The target is a bacterial PucR family transcriptional regulator, or possibly one domain of it: MGFTIQDMMLISQEQYKMRFIAGKQGWSNSISWVHMVEDTVIIQYFWGKELAVTTGLGFDTTEKLQKLIEDLIRRHAAGLIINTGNYIFEIPQHLIDYCDENDFPLLTIPWEIHLTDVMKDFSIRIFMQGTADKEISGALIQAIEQPANQKEYRQKLLPYFDEDGTFQVVLITTDHLDEMDTVERQKLSYRVQVYLEQITHNGNFMYYDSNFMLVVNDITGEVLDEIVTGMVRRAKRRMPETPLYVGVGSCMNDISSLHVGYSRAKAAVQMAKKRKQDLLYFDRMGLYRLLYMVDDSRLLKEMAEEPLKPLLEYDRKHNANYVDTLEVYLKYNGSIHAVSEEMFTHRNTVIYRMNKIKELLGTTLEQTEERIPYQIAYYIRAM

The starting design is a 65-residue minibinder: MSEEDQKLFDEFIDGYNSKDPEKRKAARKLLSSDDPEERRRYRSIVDEAFDALEEHNLLFLGGDD

Predicted starting complex, target first:
Amino acid sequence: MGFTIQDMMLISQEQYKMRFIAGKQGWSNSISWVHMVEDTVIIQYFWGKELAVTTGLGFDTTEKLQKLIEDLIRRHAAGLIINTGNYIFEIPQHLIDYCDENDFPLLTIPWEIHLTDVMKDFSIRIFMQGTADKEISGALIQAIEQPANQKEYRQKLLPYFDEDGTFQVVLITTDHLDEMDTVERQKLSYRVQVYLEQITHNGNFMYYDSNFMLVVNDITGEVLDEIVTGMVRRAKRRMPETPLYVGVGSCMNDISSLHVGYSRAKAAVQMAKKRKQDLLYFDRMGLYRLLYMVDDSRLLKEMAEEPLKPLLEYDRKHNANYVDTLEVYLKYNGSIHAVSEEMFTHRNTVIYRMNKIKELLGTTLEQTEERIPYQIAYYIRAM
Amino acid sequence: MSEEDQKLFDEFIDGYNSKDPEKRKAARKLLSSDDPEERRRYRSIVDEAFDALEEHNLLFLGGDD
Repeated sequence: MGFTIQDMMLISQEQYKMRFIAGKQGWSNSISWVHMVEDTVIIQYFWGKELAVTTGLGFDTTEKLQKLIEDLIRRHAAGLIINTGNYIFEIPQHLIDYCDENDFPLLTIPWEIHLTDVMKDFSIRIFMQGTADKEISGALIQAIEQPANQKEYRQKLLPYFDEDGTFQVVLITTDHLDEMDTVERQKLSYRVQVYLEQITHNGNFMYYDSNFMLVVNDITGEVLDEIVTGMVRRAKRRMPETPLYVGVGSCMNDISSLHVGYSRAKAAVQMAKKRKQDLLYFDRMGLYRLLYMVDDSRLLKEMAEEPLKPLLEYDRKHNANYVDTLEVYLKYNGSIHAVSEEMFTHRNTVIYRMNKIKELLGTTLEQTEERIPYQIAYYIRAM
Repeated sequence: MSEEDQKLFDEFIDGYNSKDPEKRKAARKLLSSDDPEERRRYRSIVDEAFDALEEHNLLFLGGDD
């Protein structure tokens, strides 16, 4: 349902002295966006359901105003607000009749009302009510939080989604998203939502658990990649000072596994944010796919520190770099030459250090099983 | 926007807002078409329209700048 002309009138009649002049049969029209219109060129780009607002500057004759109304109706706009008292004083009766015939809402506000204040107010309200289908969003949240209650959420999703199709979760965040004031976060969410409008027939967008969340249904990986990279490109162009971090979960074959896709998207967005990367796919995260799924942070810390403890103590006591030396040695699959080049250290010295490292750890590091605990420790340390 | 692209956008918008549910569905599927060339073309046209609308609104909403 979202924010309608009727909803707008309920809050605006007293506050903005708004009058509903014509087209009252359109009072249930949903408003997706508010646009200032000073000429008809911008209307070529209208998608439908836009609320046009104007001071009348470019429309100060009956012919120009009629053209504006005709163009708005052709583009399926939600309605028109005219700020009267400077360029337009009265609306000709034949235009009122025309709006009535087309069920096109025509409204006025007096000149003393600042049009930009009205636009900002309505943009916030559109976002708050146009996260649109609260029932669908609630059902998706239920699928994530209570996956076993399938009958309840499937019933609510059936008319909108292919519940037996594929689902994918995309999480979008930025620095300090959960600390933003309500207005600032709503403006950002509005911009991101508009960037995503192109996929709305197969997706749902919401703010959930400190992230913006997009859930898509029956979208191929190639199409989703184009959508998400396009959104990131747009955000970089339009909001260069507000970097977005995007995490994409695995494609799930059924709505009952949506919670798995959500958890994987969360791991991906956390890693993307930590590394200051625009976009990460969970499926491309290698071993970090496992490590980010571990909830026991005490165990992770133990596994990062305990294998390296003899080297950490030695390095502290002797001001050495054996922890770093072992990391490079493992990175290059035991190549003394590669360690020598990477660390700018003579081969004989590297050989000496590696022999001492092996002694301190009590292992030859010859077998994969002997190396794995140390490889895992370095992976966790890089988290 | 070229005249050809504007015509395609106009036809897309007519379908997108059609009273016929099948026409609405068909129009929206152009953005997710299995044909990569068709998908990219319609997304490019839609992106151009979106950019124009957003840039226009930012001139009037001003706020935090």

The site on the target combines an aromatic patch (W33, H35, Y45, W47) with a helical surface bearing V194, Y195 and several arginines (R191, R234, R237, R238). The binder's third helix spans both, while its first lies beside target Y45 and W47. Every structure and every effect on binding described here comes from computation, not measurement. Each trial modifies the parent, the best design up to that point.

The first trial combines I13→V and D14→E in the binder's first helix, where I13 rests on target W47 and D14 grazes target H76. The pair comes out ahead in the prediction and becomes the parent. V13 meets target R75 as well as W47, and the longer E14 brushes R74 and H76. The smaller valine may fit more snugly, but the two contributions cannot be separated.

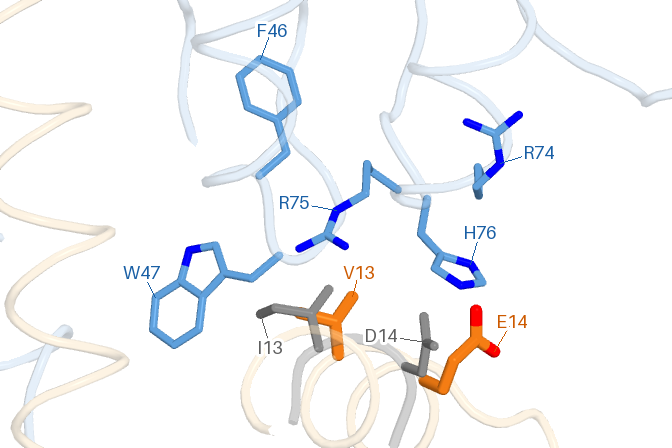
I13→V and D14→E near target W47, R74, R75 and H76, with old side chains in gray, new ones in orange and target residues in blue. Dashes in these pictures mark polar contacts in a single prediction; some don't hold up in repeat predictions, and the text doesn't count them.

The second trial pairs V13→I with D51→N. V13 touches target W47 and R75, and D51, in the third helix, forms a salt bridge with target R234. Predicted affinity falls, and the parent stands. Isoleucine gives up the R75 contact, while neutral N51 only skims target R237 and R238. Lost charge pairing is a plausible cause, although the reversal at position 13 may contribute.

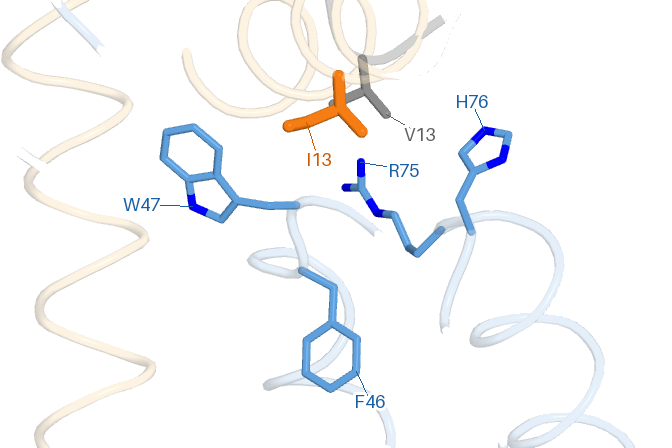
V13→I beside target W47 and R75.

Next come Y16→K and F60→Y. Y16, in the first helix, makes glancing contact with target W47, and F60, late in the third, lies against target M36 and E38. The combination is predicted to strengthen binding and is carried forward. K16 settles against W47. Y60 retains both of the ring's partners, reaches target M119 and hydrogen-bonds to E38. Its added hydroxyl suits an acidic neighbor, though either substitution could account for the gain.

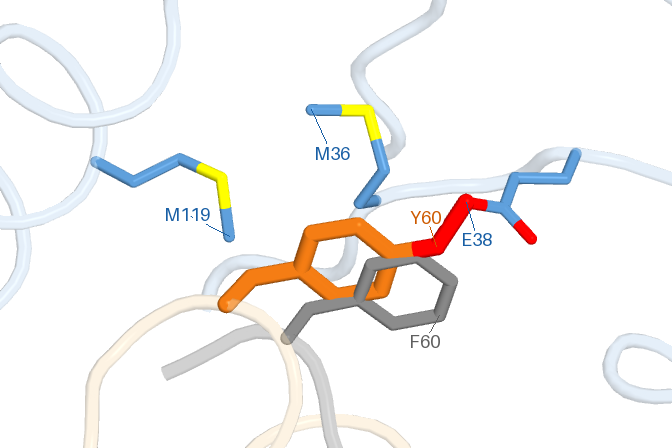
F60→Y among target M36, E38 and M119.

The fourth trial makes E54→D and N57→P in the third helix. E54 bridges target R191, R234 and R238, and N57 hydrogen-bonds to target H35 and the backbone of V34. The variant comes out far behind in the prediction and is dropped. The shorter D54 loses R234, P57 has no lasting partner, and the binder moves on the target. Proline, lacking a backbone NH, probably disturbs the helix, compounding the shorter reach of the acid.

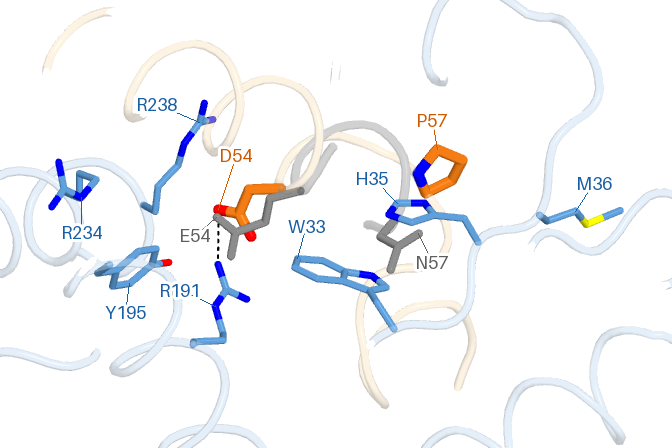
E54→D and N57→P near target H35, R191, R234 and R238.

In the same helix, V46→A and E55→D alter a valine touching target Q198 and a glutamate paired with target R238. Predicted affinity rises, and both enter the parent. A46 contacts target W47 instead, D55 preserves the salt bridge, and binder K16 gains a hydrogen bond to the W47 backbone. Smaller side chains may let the helix seat more closely, but neither is tested alone.

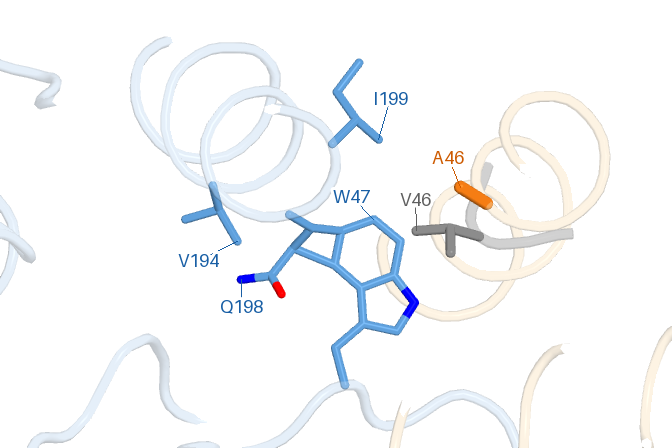
V46→A near target W47 and Q198.

The sixth trial is N57→S, at an asparagine that now leans on target H35. Predicted affinity is essentially unchanged, so asparagine stays. Serine touches target W33 instead. This tolerance suggests that the earlier setback owed more to proline itself, or to D54, than to the loss of asparagine.

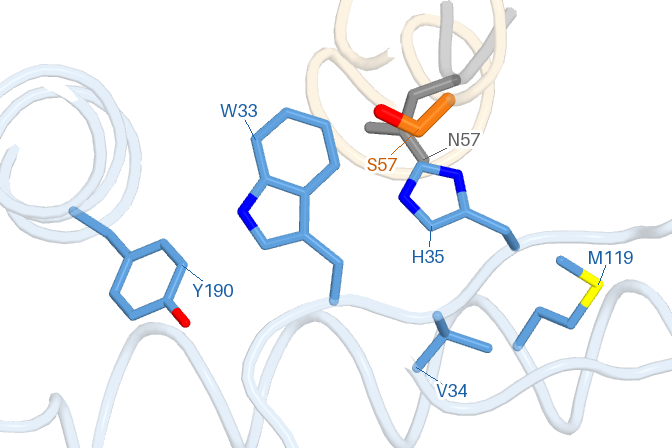
N57→S beside target W33 and H35.

L31→I and D55→K follow. L31, in the second helix, contacts target I199, and D55 pairs with target R238. The pair is predicted to weaken binding and is set aside. I31 touches target T200 instead, K55 finds no stable partner, and binder E54 loses its bridge to target R234. A positive charge is probably ill suited to this arginine-rich surface, though the branched isoleucine may also cost something.

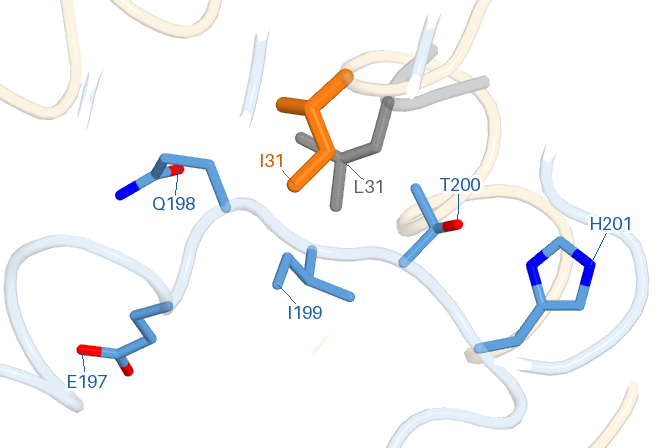
L31→I near target I199 and T200.

The eighth trial joins K16→H with L31→F. K16 lies along target W47 and hydrogen-bonds to its backbone, while L31 meets target I199. The variant comes out behind in the prediction, leaving the parent in place. F31 touches both I199 and T200, but H16 only grazes target W47 and H201. The lost hydrogen bond, together with another break between binder E54 and target R234, may outweigh the added packing.

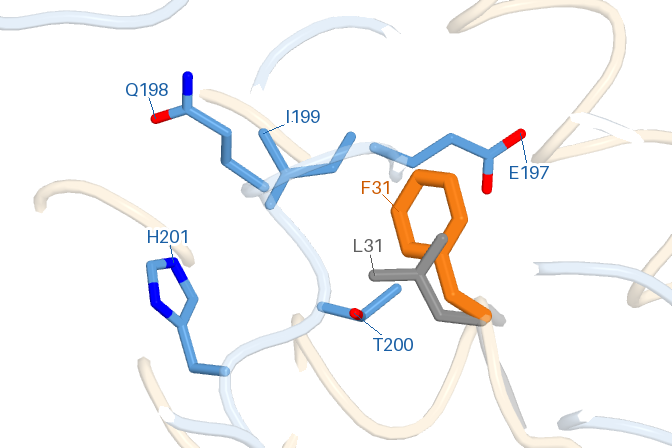
L31→F near target I199, T200 and H201.

D65→L changes the binder's C-terminal residue, which has no persistent contact with the target. Predicted affinity rises, and leucine joins the parent. L65 nestles against target K120, I124 and F127, and its backbone hydrogen-bonds to target K187. This gain belongs to a single substitution, and likely arises because leucine covers a nonpolar patch that aspartate left unused.

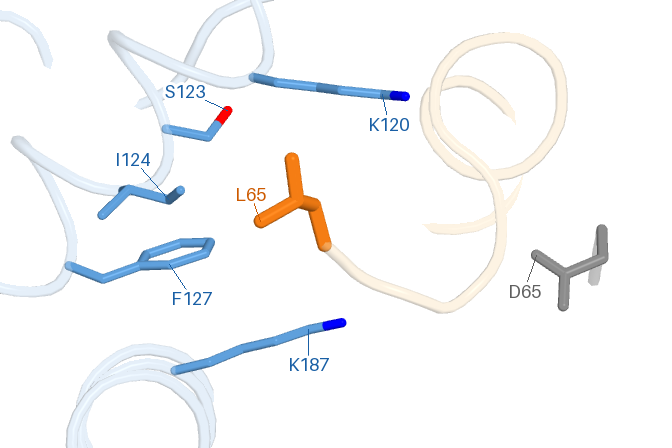
D65→L near target K120, I124, F127 and K187, with the old binder laid onto the new pose.

The tenth trial introduces R28→Q and S32→P in the second helix. R28 rests against target H201, which S32 just reaches. Together they are predicted to weaken binding, and neither is kept. Q28 maintains the H201 contact and P32 meets target V223, so the contacts do not explain the decline. Proline may strain the helix.

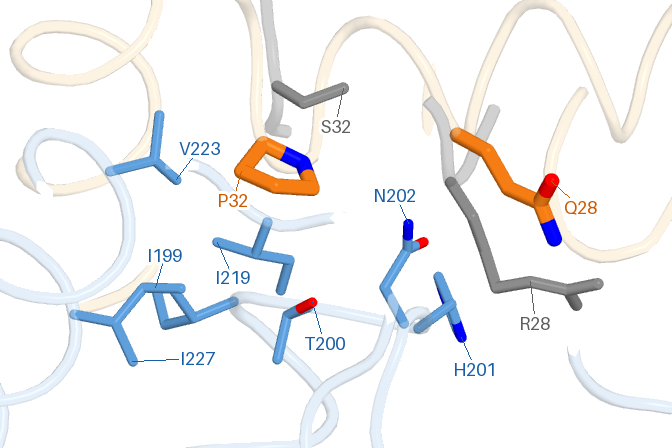
R28→Q and S32→P near target H201 and V223.

K16→Y is then paired with E54→H. K16 hydrogen-bonds to the backbone of target W47, while E54 touches target W33 and bridges R191, R234 and R238. The variant comes out far behind in the prediction and is discarded. It cannot be placed reliably on the target, so its contacts are unknown. Since earlier parents carried Y16, the likelier cause is removal of the charge that engaged the arginine cluster.

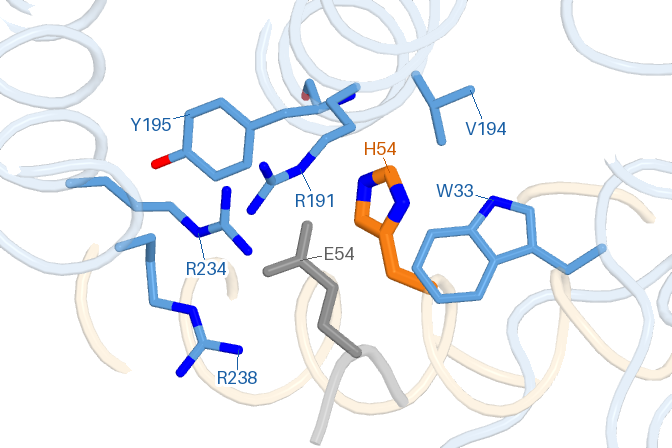
E54→H near target R191, R234 and R238, with the variant laid onto the earlier design's pose.

The twelfth trial makes M1→I and D51→R. The N-terminal M1 lies on target Y45, and D51 now bridges target R234, R237 and R238. Predicted affinity falls sharply, and the parent is retained. I1 scarcely reaches Y45, and R51 brings a positive charge close to R237. Exchanging salt bridges for repulsion probably dominates, consistent with the milder decline in the variant carrying neutral N51.

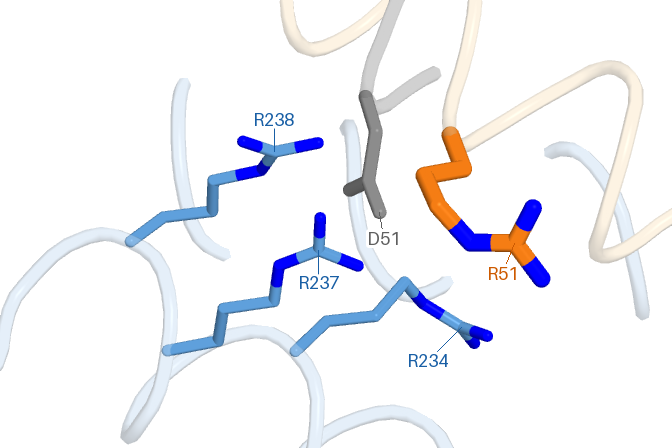
D51→R facing target R234, R237 and R238.

M1→K and L31→Q replace two nonpolar residues, the first touching target Y45 and the second target I199 and H201. The pair comes out behind in the prediction and is not adopted. K1 has only slight contact with Y45, and Q31 trades leucine's packing for a hydrogen bond to the backbone of target Q198. That bond seemingly fails to repay the lost contacts at the two positions.

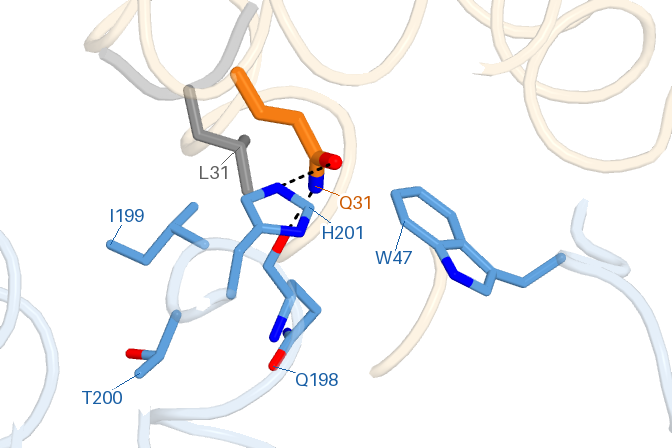
L31→Q near target Q198, I199 and H201.

The fourteenth trial combines S32→D, at a serine grazing target H201, with D55→Y, at the aspartate paired with target R238. It is predicted to weaken binding greatly, and the parent holds. D32 hydrogen-bonds to H201, but Y55 makes no sustained contact. As with K55, the lost salt bridge is a reasonable suspect, though D32 may be unfavorable despite its new bond.

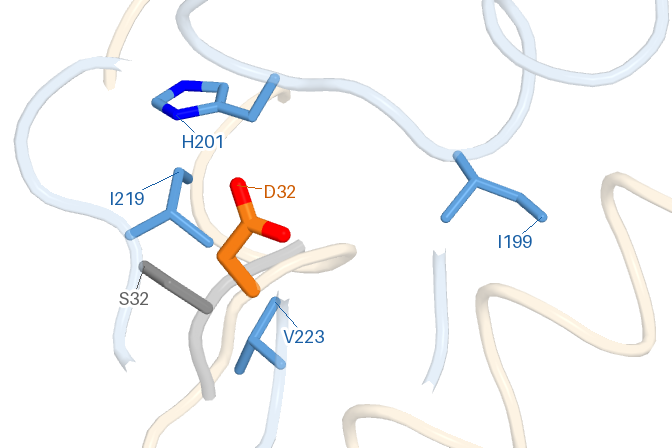
S32→D near target H201 and V223.

D47→L replaces a third-helix aspartate that lies against target Y195 and hydrogen-bonds to it. The variant comes out about level in the prediction, so aspartate remains. Leucine contacts target Y195, Q198 and R234, and this broader packing appears to offset the missing hydrogen bond.

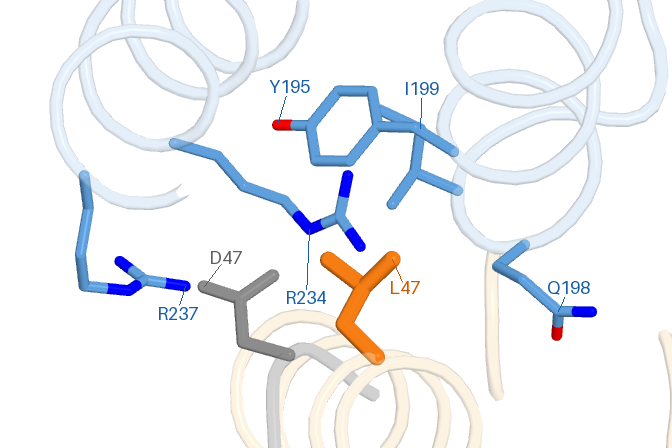
D47→L among target Y195, Q198 and R234.

The best design is the parent established in the ninth trial, carrying I13→V, D14→E, Y16→K, V46→A, E55→D, F60→Y and D65→L. It comes out far ahead of the starting design in the prediction, with a confidently modelled interface. Its sequence is: MSEEDQKLFDEFVEGKNSKDPEKRKAARKLLSSDDPEERRRYRSIADEAFDALEDHNLLYLGGDL

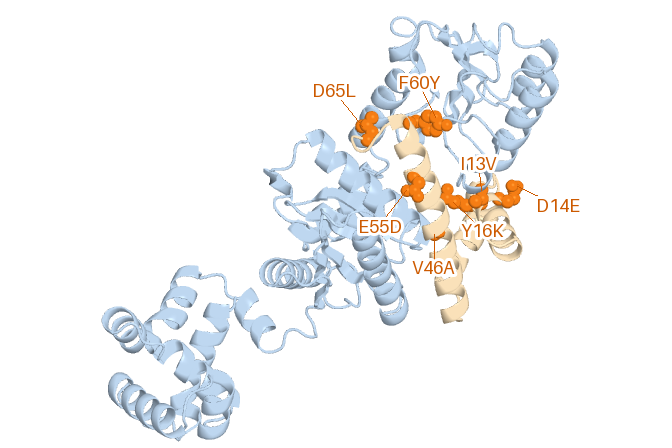
The whole final complex, with the target in pale blue, the binder in pale orange and side chains that differ from the start as orange spheres.

Against this target, the predictions favor acidic binder residues facing the arginine cluster: aspartate at 51, glutamate at 54 and either acid at 55. Binder F9, F50 and L53, never varied, supply nonpolar contacts to the aromatic patch. Around target W47, the favored combination is V13, a small A46 and a K16 that reaches the backbone. Y60 offers a hydroxyl to target E38, and leucine at 65, the one gain traced to a single substitution, covers target I124 and F127. Binder position 47 tolerates leucine and position 57 serine. Although the evidence comes from paired substitutions, the predictions argue for keeping M1 and L31, and against proline within the helices or neutral and positive residues at 51, 54 and 55.